# Nanobody edits at the interface with ribonuclease VapC

Target, ribonuclease VapC: MKLLIDTNIFLEVILEQEKVKEAQALLSQVEKHKFFISDYSLHSIGLLLFRRRQHEVFRRFLKDMILEAGVTVIALAAQEMEDIIQAAQQFGLDFDDAYQYAVAADYNLTIVSFDSDFDRTERGRKTPKDLLEG

Starting nanobody, numbered sequentially along the chain: QVQLVESGGGLVQAGGSLRLSCAASGFTFSINKMRWYRQAPGKEREWVAAISSSGRRAYYADSVKGRFTISRDNAKNTVYLQMNSLKPEDTAVYYCNVRLRIEIPLKKDYWGQGTQVTVSA

The predicted pose of the binder on its target:
């Protein structure tokens, strides 16, 4: 499947949170899925790690996921930024979620996220668990 | 310390009405969206309604559109759910929710203890 991986999935792995095992298991399925990260998610991860002075963690993330594993970075063009506003108003999403929704809609991707706010959208979401027991 | 306290649940006959309240404290209420969720026995918690920080925009699950109305009073730090034309399938524990940004991009959900709504046939 073509999957947009939401920020919280990557952070689950980076920060070794409660669901790290299922997030890792999904992200290892490079033969089954094509993985995408938005520029917004990438910048948000960088911002968090730099604020925590964890530059080496960010370097490793870039190398392992973006350069070595070939997770594709995608973005909205400037003329598509209006879609963020429409998604936010239509579905009651904050900017973060509205951006991810707009990117997924533009590239026709399935959203993978722990954030249940996507459940009120027509695209919905999958969790890593949903995709592992497919 | 974030606190959400739901009230107004009870037993009601099908076709009846209830009004739920959620008193909020421990965060800046007026700038945060508020949400209602519900959980029936043996089912996952499901989203019911959401309201923008100003109260000018409201959003509803398809199963409750036209029957439920979410509102808020920012002076009283309170969010409401008016439930009309209640059906037995509306029987659940109803939870008030806020999601707060801890640190970009990190967010955390806070929940109340819930209030039981039981709709008899």
């Amino acid at each position: 499947m073509k999957l947009l991986i939401d920020t919280n999935i990557f952070l689950e792995v980076i920060l070794e949170q409660e669901k790290v095992k299922e997030a890792q298991a999904l992200l290892s399925q490079v033969e089954k899925h094509k993985f995408f990260i938005s520029d917004y998610s990438l910048h948000s991860i960088g911002l968090l790690l730099f604020r925590r002075r964890q530059h080496e963690v960010f370097r490793r993330f870039l190398k392992d996921m973006i350069l070595e594993a070939g997770v594709t970075v995608i973005a909205l063009a400037a003329q598509e930024m209006e879609d963020i506003i429409q998604a936010a108003q239509q579905f009651g999403l904050d900017f973060d979620d509205a951006y991810q929704y707009a990117v997924a809609a533009d590239y026709n991707l399935t959203i993978v996220s722990f954030d249940s706010d996507f459940d009120r959208t027509e695209r919905g979401r999958k969790t890593p668990k949903d995709l592992l027991e497919g | 310390q974030v606190q959400l306290v739901e009230s107004g649940g009870g037993l009601v006959q099908a076709g009846g009405s209830l009004r739920l309240s959620c008193a909020a404290s421990g965060f800046t209420f007026s700038i945060n969206k508020m949400r209602w969720y519900r959980q029936a026995p043996g089912k996952e918690r499901e989203w019911v309604a959401a309201i923008s920080s100003s109260g000018r925009r409201a959003y509803y699950a398809d199963s409750v559109k036209g029957r439920f109305t979410i509102s808020r009073d920012n002076a009283k730090n309170t969010v409401y759910l008016q439930m009309n034309s209640l059906k037995p399938e509306d029987t659940a524990v109803y939870y008030c929710n806020v999601r707060l940004r801890i640190e970009i991009p990190l967010k955390k959900d806070y929940w109340g203890q819930g209030t039981q709504v039981t709709v008899s046939a």

All structures and binding outcomes reported here were computed, not measured.

## CDR3 and CDR1 at the target's helices and acidic patch

The first design carried Ile104→Phe in the binder's CDR3 and ranked higher than the starting nanobody. Ile104 had contributed only a backbone hydrogen bond to target Arg51. Phenylalanine kept that bond and also rested against target Ser44 and Leu47, suggesting that its ring covered helical surface that isoleucine had left unused. The edit was carried forward, and this design became the running best.

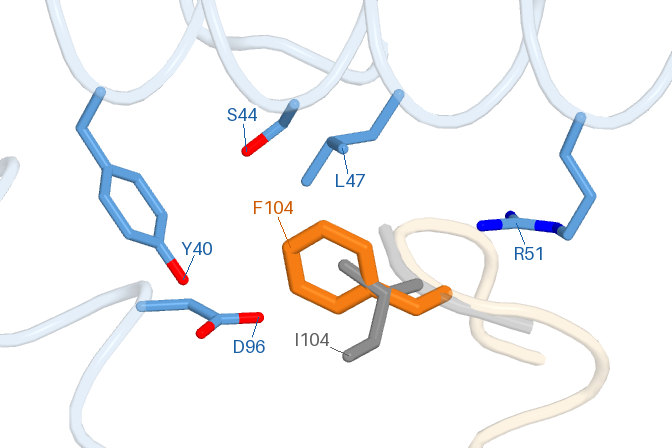
Ile104→Phe near target Tyr40, Ser44, Leu47 and Arg51, with the old side chain in gray, the new one in orange and target residues in blue. Each close-up shows one of several predicted models, with close polar atoms joined by dashes; the text follows the consensus of the predictions, so the two can differ.

Arg99→Lys, also in CDR3, left predicted affinity essentially unchanged. Arginine had lain against target Asp115 and formed salt bridges with both Asp115 and Asp117. Lysine retained only the Asp115 bridge, while binder Arg101 gained one to target Asp94. These changes may have offset each other, and Arg99 stayed in the running best.

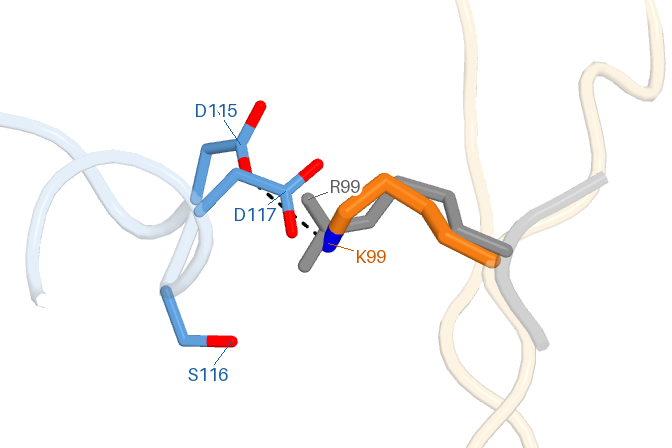
Arg99→Lys beside target Asp115, Ser116 and Asp117.

The CDR1 edit Arg35→Val was computed to be favorable. Arg35 had formed a salt bridge with target Asp117, but it also sat close to the like charge of target Arg120. Valine only grazed Arg120. Elsewhere in the binder, Trp47 gained a hydrogen bond to the backbone of target Asp119, Leu106 reached target Leu11, and Arg99 lost its bridge to Asp117. Relief of repulsion, together with the added contacts, plausibly outweighed the lost ion pairs. Val35 joined Phe104 in the running best.

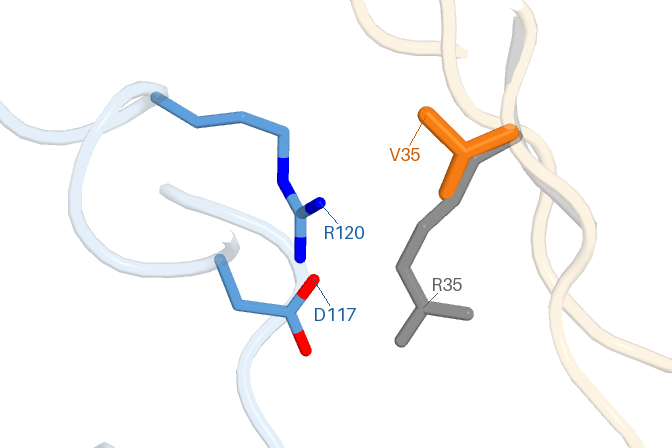
Arg35→Val near target Asp117 and Arg120.

With Phe104→Pro, the design ranked about level with the running best. The phenylalanine ring, which by now lay against target Tyr40 and Ser44, was replaced by a residue that kept only the backbone hydrogen bond to Arg51. Binder Glu103 and Pro105 also lost packing against target Arg51 and Leu11, respectively, while Arg99 regained its Asp117 bridge. That bridge, or a stiffer loop imposed by proline, may have compensated for the lost packing. Phe104 was retained.

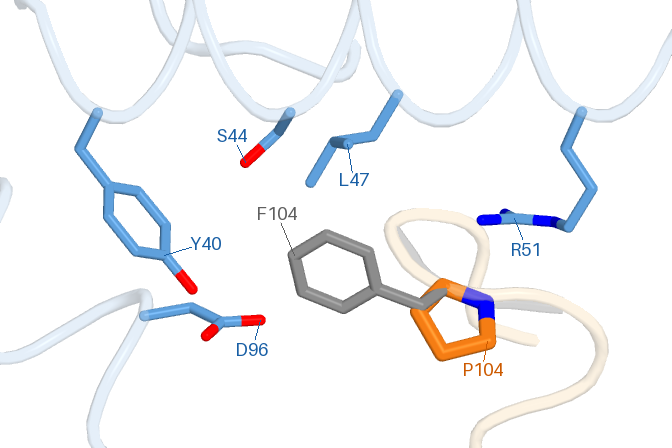
Phe104→Pro near target Tyr40, Ser44, Leu47 and Arg51.

## The target's Gln89–Gly92 segment and Asp115 loop

Tyr59→Asp in CDR2 produced a far poorer predicted binder. Tyrosine had hydrogen-bonded to the backbone of target Gln89 and lain across Gln90, Phe91 and Gly92, where a helix runs into a loop. Aspartate made only glancing contact with Phe91 and Gly92. Binder Arg57 picked up a hydrogen bond to the Gln90 backbone, but Trp47 lost its bond to Asp119. A short, charged side chain apparently could not replace the broad face of the ring, and the edit was discarded.

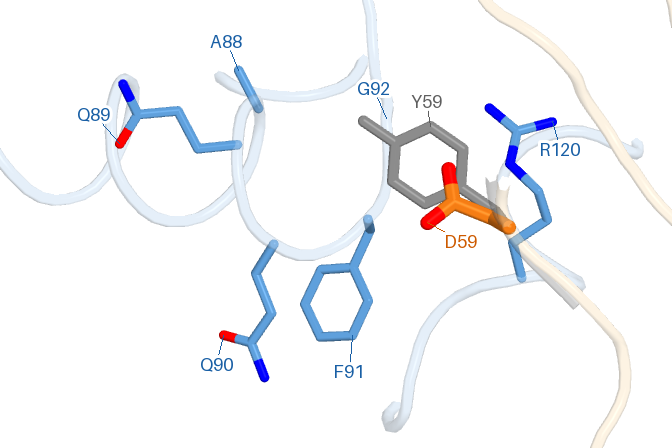
Tyr59→Asp beside target Gln89, Gln90, Phe91 and Gly92.

Arg99→Lys was tried again, now with Val35 present, and predicted affinity increased. Both arginine and lysine lay against target Asp115 and formed a salt bridge with it, so the contacts did not explain the gain. The background did differ from the earlier attempt: Arg99 had already lost its Asp117 bridge, so lysine no longer had to give it up. An edit can therefore merit a second test once its surroundings change. Lys99 entered the running best alongside Val35 and Phe104.

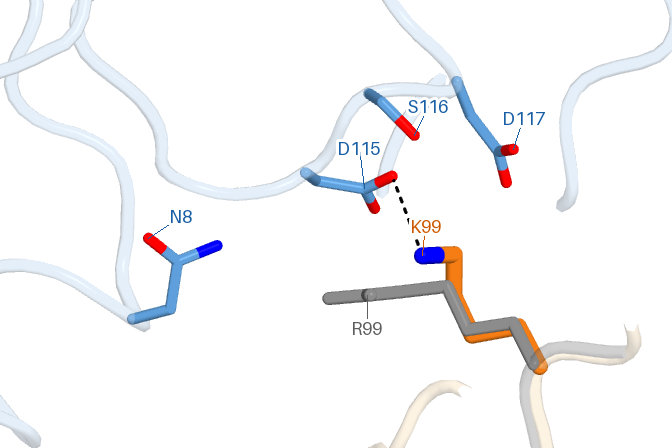
Arg99→Lys in the Val35 background, with target Asn8, Asp115, Ser116 and Asp117.

The Tyr59→Lys design scored far below the running best. Lysine hydrogen-bonded to the backbone of target Gln90 but reproduced neither the Gln89 bond nor the packing of tyrosine. Binder Lys33 lost a salt bridge to target Asp117 and Trp47 lost its contacts with Asp119, although Lys107 gained packing against Asp96. A flexible, charged chain seemed a poor match for this surface, and Tyr59 was kept.

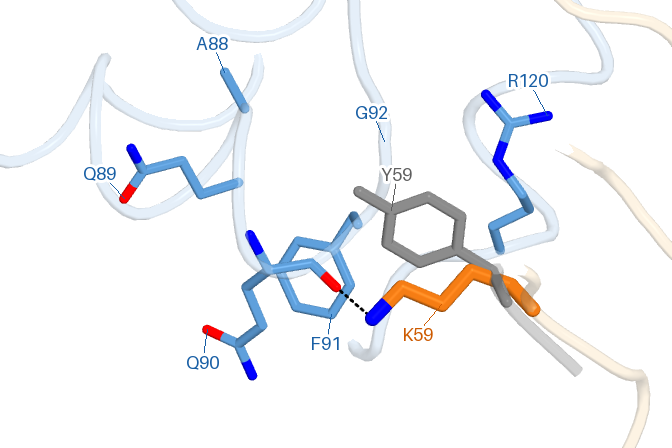
Tyr59→Lys near target Gln89 through Gly92 and Arg120.

## CDR3 at the aspartate cluster and leucine patch

Lys107→Ser was computed to be unfavorable. The binder's lysine had formed salt bridges with target Asp94, Asp96 and Asp97, whereas serine had no persistent contact with the target. Binder Lys99 gained bridges to Asp97 and Asp117, but Arg101 lost its bridge to Asp94. The cluster appeared to favor a long, positive side chain at position 107, a role that neighboring residues could not fully take over. The edit was dropped.

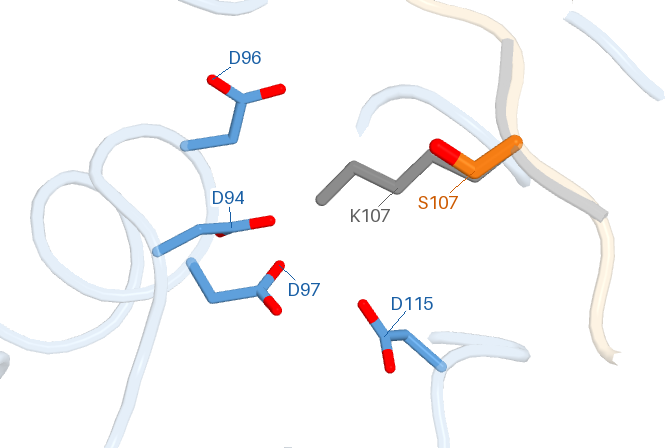
Lys107→Ser at target Asp94, Asp96, Asp97 and Asp115.

Leu106→Arg made no appreciable difference to predicted affinity. Like leucine, arginine nestled against target Leu15 and Leu48, probably through the nonpolar part of its side chain. It also brought a positive charge close to target Arg52. Binder Glu103 lost its packing and salt bridge with Arg51, and Lys107 lost its bridge to Asp96. The contacts did not show why these losses carried no evident cost. Leu106 remained in the running best.

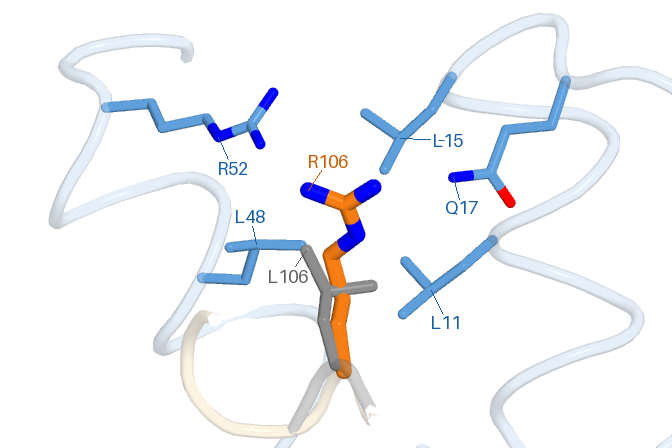
Leu106→Arg near target Leu11, Leu15, Leu48 and Arg52.

## CDR2 at the helix end around Phe91

The design with Tyr59→Met ranked lower than the running best. Methionine leaned against target Phe91 and Arg120 but lacked the hydrogen bond to Gln89 and the contacts with Gln90 and Gly92. In CDR3, Phe104 gained contact with target Leu47. Nonpolar bulk seemed to recover only part of what tyrosine provided, and the edit was not adopted.

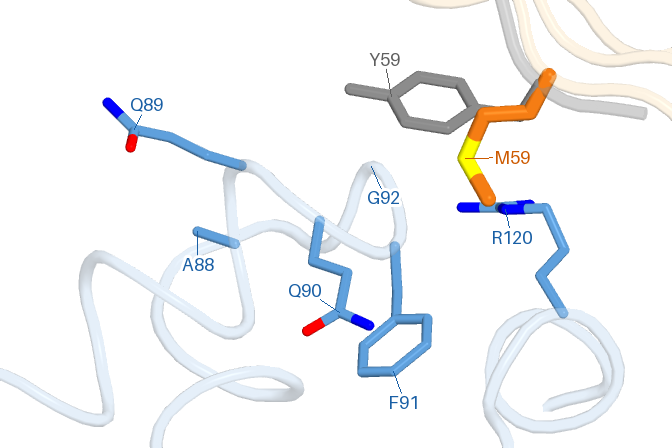
Tyr59→Met near target Gln89 through Gly92 and Arg120.

Predicted affinity decreased sharply with Tyr59→Ser. Serine merely brushed target Arg120, and all of tyrosine's contacts from Gln89 to Gly92 disappeared. Although it also carries a hydroxyl, serine was presumably too short to reach the target backbone or cover the adjoining surface. The running best was unchanged.

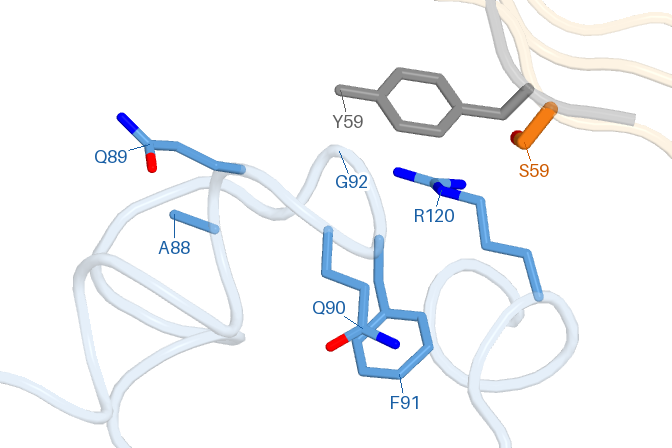
Tyr59→Ser with target Gln89 through Gly92 and Arg120.

Tyr59→His gave a poorer predicted binder. The imidazole ring lay against target Phe91 and hydrogen-bonded to the backbone of Gln90 instead of Gln89. Packing against Gln90 and Gly92 was lost, as was the bridge between binder Lys33 and target Asp117. The smaller ring appeared to be a partial substitute, costing less than serine or aspartate, and Tyr59 again stayed.

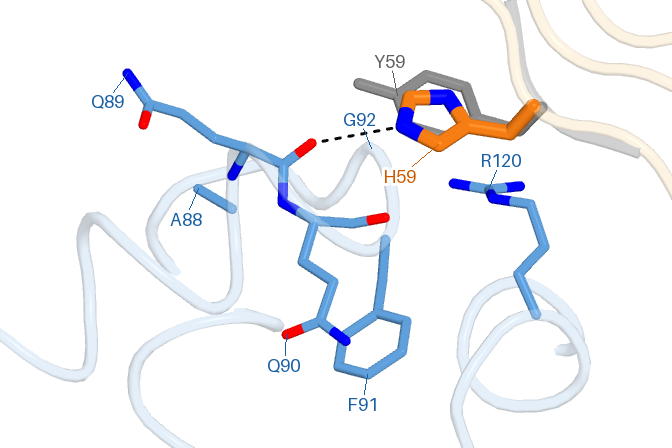
Tyr59→His beside target Gln89, Gln90, Phe91 and Gly92.

## CDR3 at Asp115 and the Tyr40–Arg51 helix

Lys99→Tyr was computed to be strongly unfavorable. Tyrosine rested against target Asp115 and Asp117 but could not preserve lysine's salt bridge to Asp115. Nearby, binder Lys33 traded its hydrogen bond to the Gly92 backbone for packing against that residue. Binder Tyr37 gained hydrogen bonds to Asp119 and the Ser116 backbone while losing its packing against Ser116. Because both arginine and lysine had served here, the likeliest cause was the loss of positive charge beside the aspartates. Lys99 was retained.

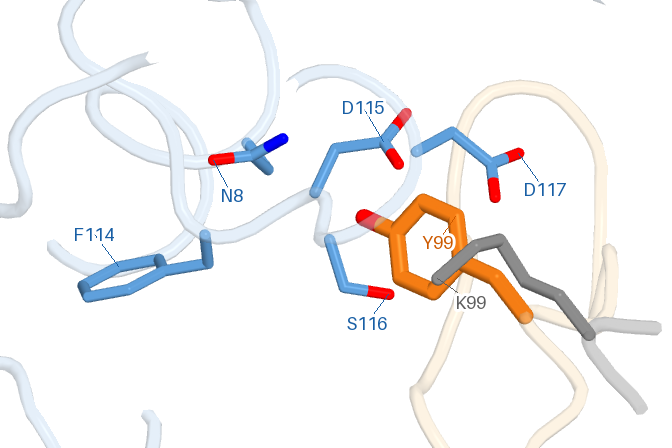
Lys99→Tyr near target Phe114, Asp115, Ser116 and Asp117.

Phe104→Leu ranked far lower than the running best. Leucine kept the backbone hydrogen bond to target Arg51 but lost the ring's contacts with Tyr40 and Ser44, and binder Glu103 no longer packed against Arg51. Proline had given up the same contacts without penalty, so their loss alone did not explain the result. Leucine may have offered neither the surface of phenylalanine nor the rigidity of proline, which would also fit the lower rank of the original isoleucine. The edit was discarded.

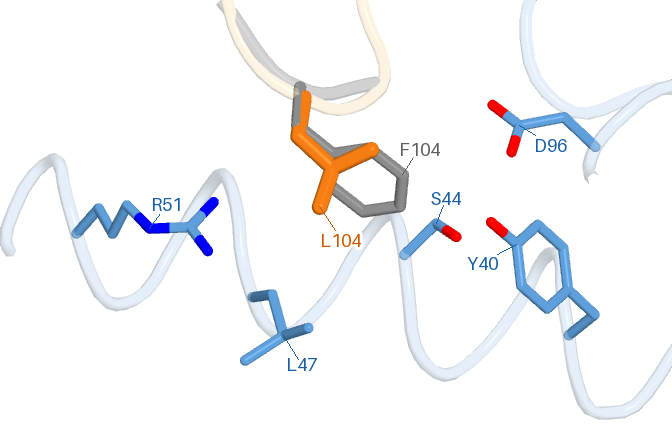
Phe104→Leu near target Tyr40, Ser44, Leu47 and Arg51.

## CDR2 at the Gln89–Gln90 backbone

Tyr59→Arg caused a large decrease in predicted affinity. Its direct contacts nevertheless resembled those of tyrosine: arginine hydrogen-bonded to the backbones of target Gln89 and Gln90 and lay against Phe91 and Gly92. Elsewhere, binder Lys33 lost its Asp117 bridge and Ala50 lost contact with target Arg120. A positive charge near Arg120 may have been costly, as it may have been with lysine. Tyr59 remained in place.

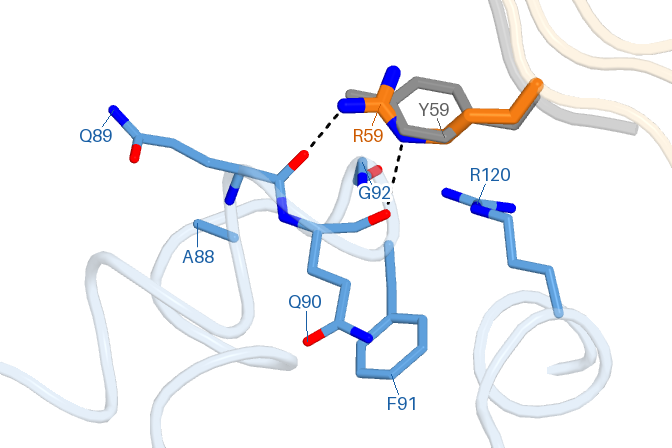
Tyr59→Arg near target Gln89 through Gly92 and Arg120.

The Tyr59→Trp design scored about the same as the running best. Tryptophan hydrogen-bonded to the backbones of target Gln89 and Gln90 and covered Phe91 and Gly92, with no changes elsewhere in the interface. Arginine had made the same direct contacts, so the difference between them suggested that a large, uncharged aromatic group mattered more than the added hydrogen bond. Tryptophan offered no clear advantage and was not carried forward.

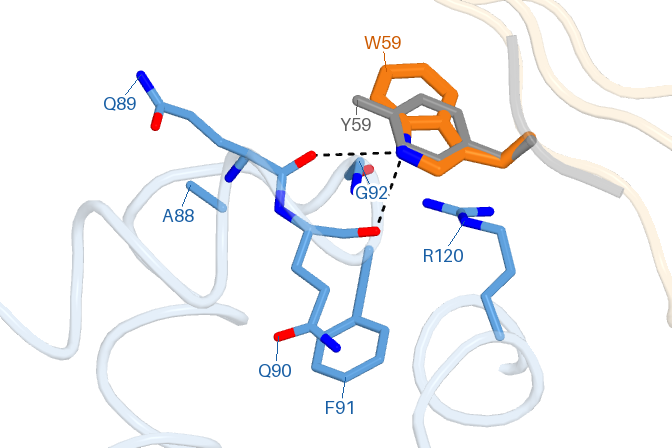
Tyr59→Trp beside target Gln89, Gln90, Phe91 and Gly92.

## The complete interface

The best design overall carried Arg35→Val + Arg99→Lys + Ile104→Phe. It ranked far higher than the starting nanobody, and its interface was predicted with confidence.

Final nanobody: QVQLVESGGGLVQAGGSLRLSCAASGFTFSINKMVWYRQAPGKEREWVAAISSSGRRAYYADSVKGRFTISRDNAKNTVYLQMNSLKPEDTAVYYCNVKLRIEFPLKKDYWGQGTQVTVSA

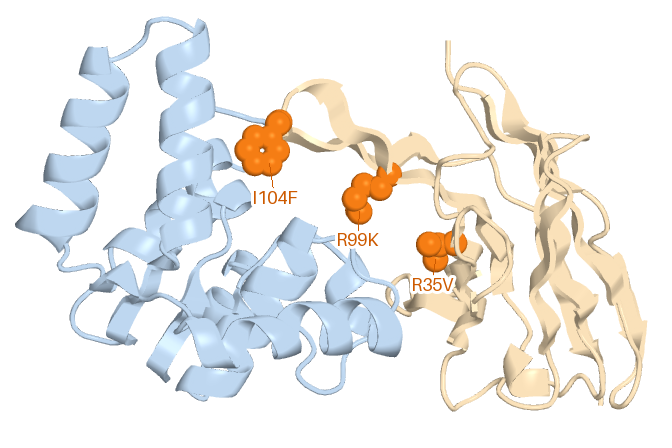
The final complex, with the target in pale blue, the binder in pale orange and the side chains that differ from the start as orange spheres.

The predictions favored a large, neutral aromatic residue with a hydrogen-bond donor at binder position 59, facing target Gln89 through Gly92. Tyrosine and tryptophan served about equally. Methionine and histidine were unfavorable, and serine, aspartate, lysine and arginine were much more so.

At the target's aspartates, the predictions favored long, positive side chains: lysine at binder position 107 for Asp94, Asp96 and Asp97, and lysine at position 99 for Asp115, where it outranked arginine once Val35 was present. The neutral replacements tried at these positions lowered predicted affinity. At position 35, close to target Arg120, the small, uncharged valine was preferred to arginine.

Along the target's Tyr40–Arg51 helix, binder position 104 favored phenylalanine, with proline about equivalent, over isoleucine or leucine. Position 106 accepted either leucine or arginine against target Leu15 and Leu48. Binder Lys33, Tyr37, Trp47, Ala50, Arg57, Arg101, Glu103 and Pro105 also contacted the target but were never edited, so their requirements remained untested.

Overall, the predictions favored keeping the aromatic ring at position 59 and the positive charges at 99 and 107, while avoiding branched aliphatic residues at 104 and positive charge at 35 or 59.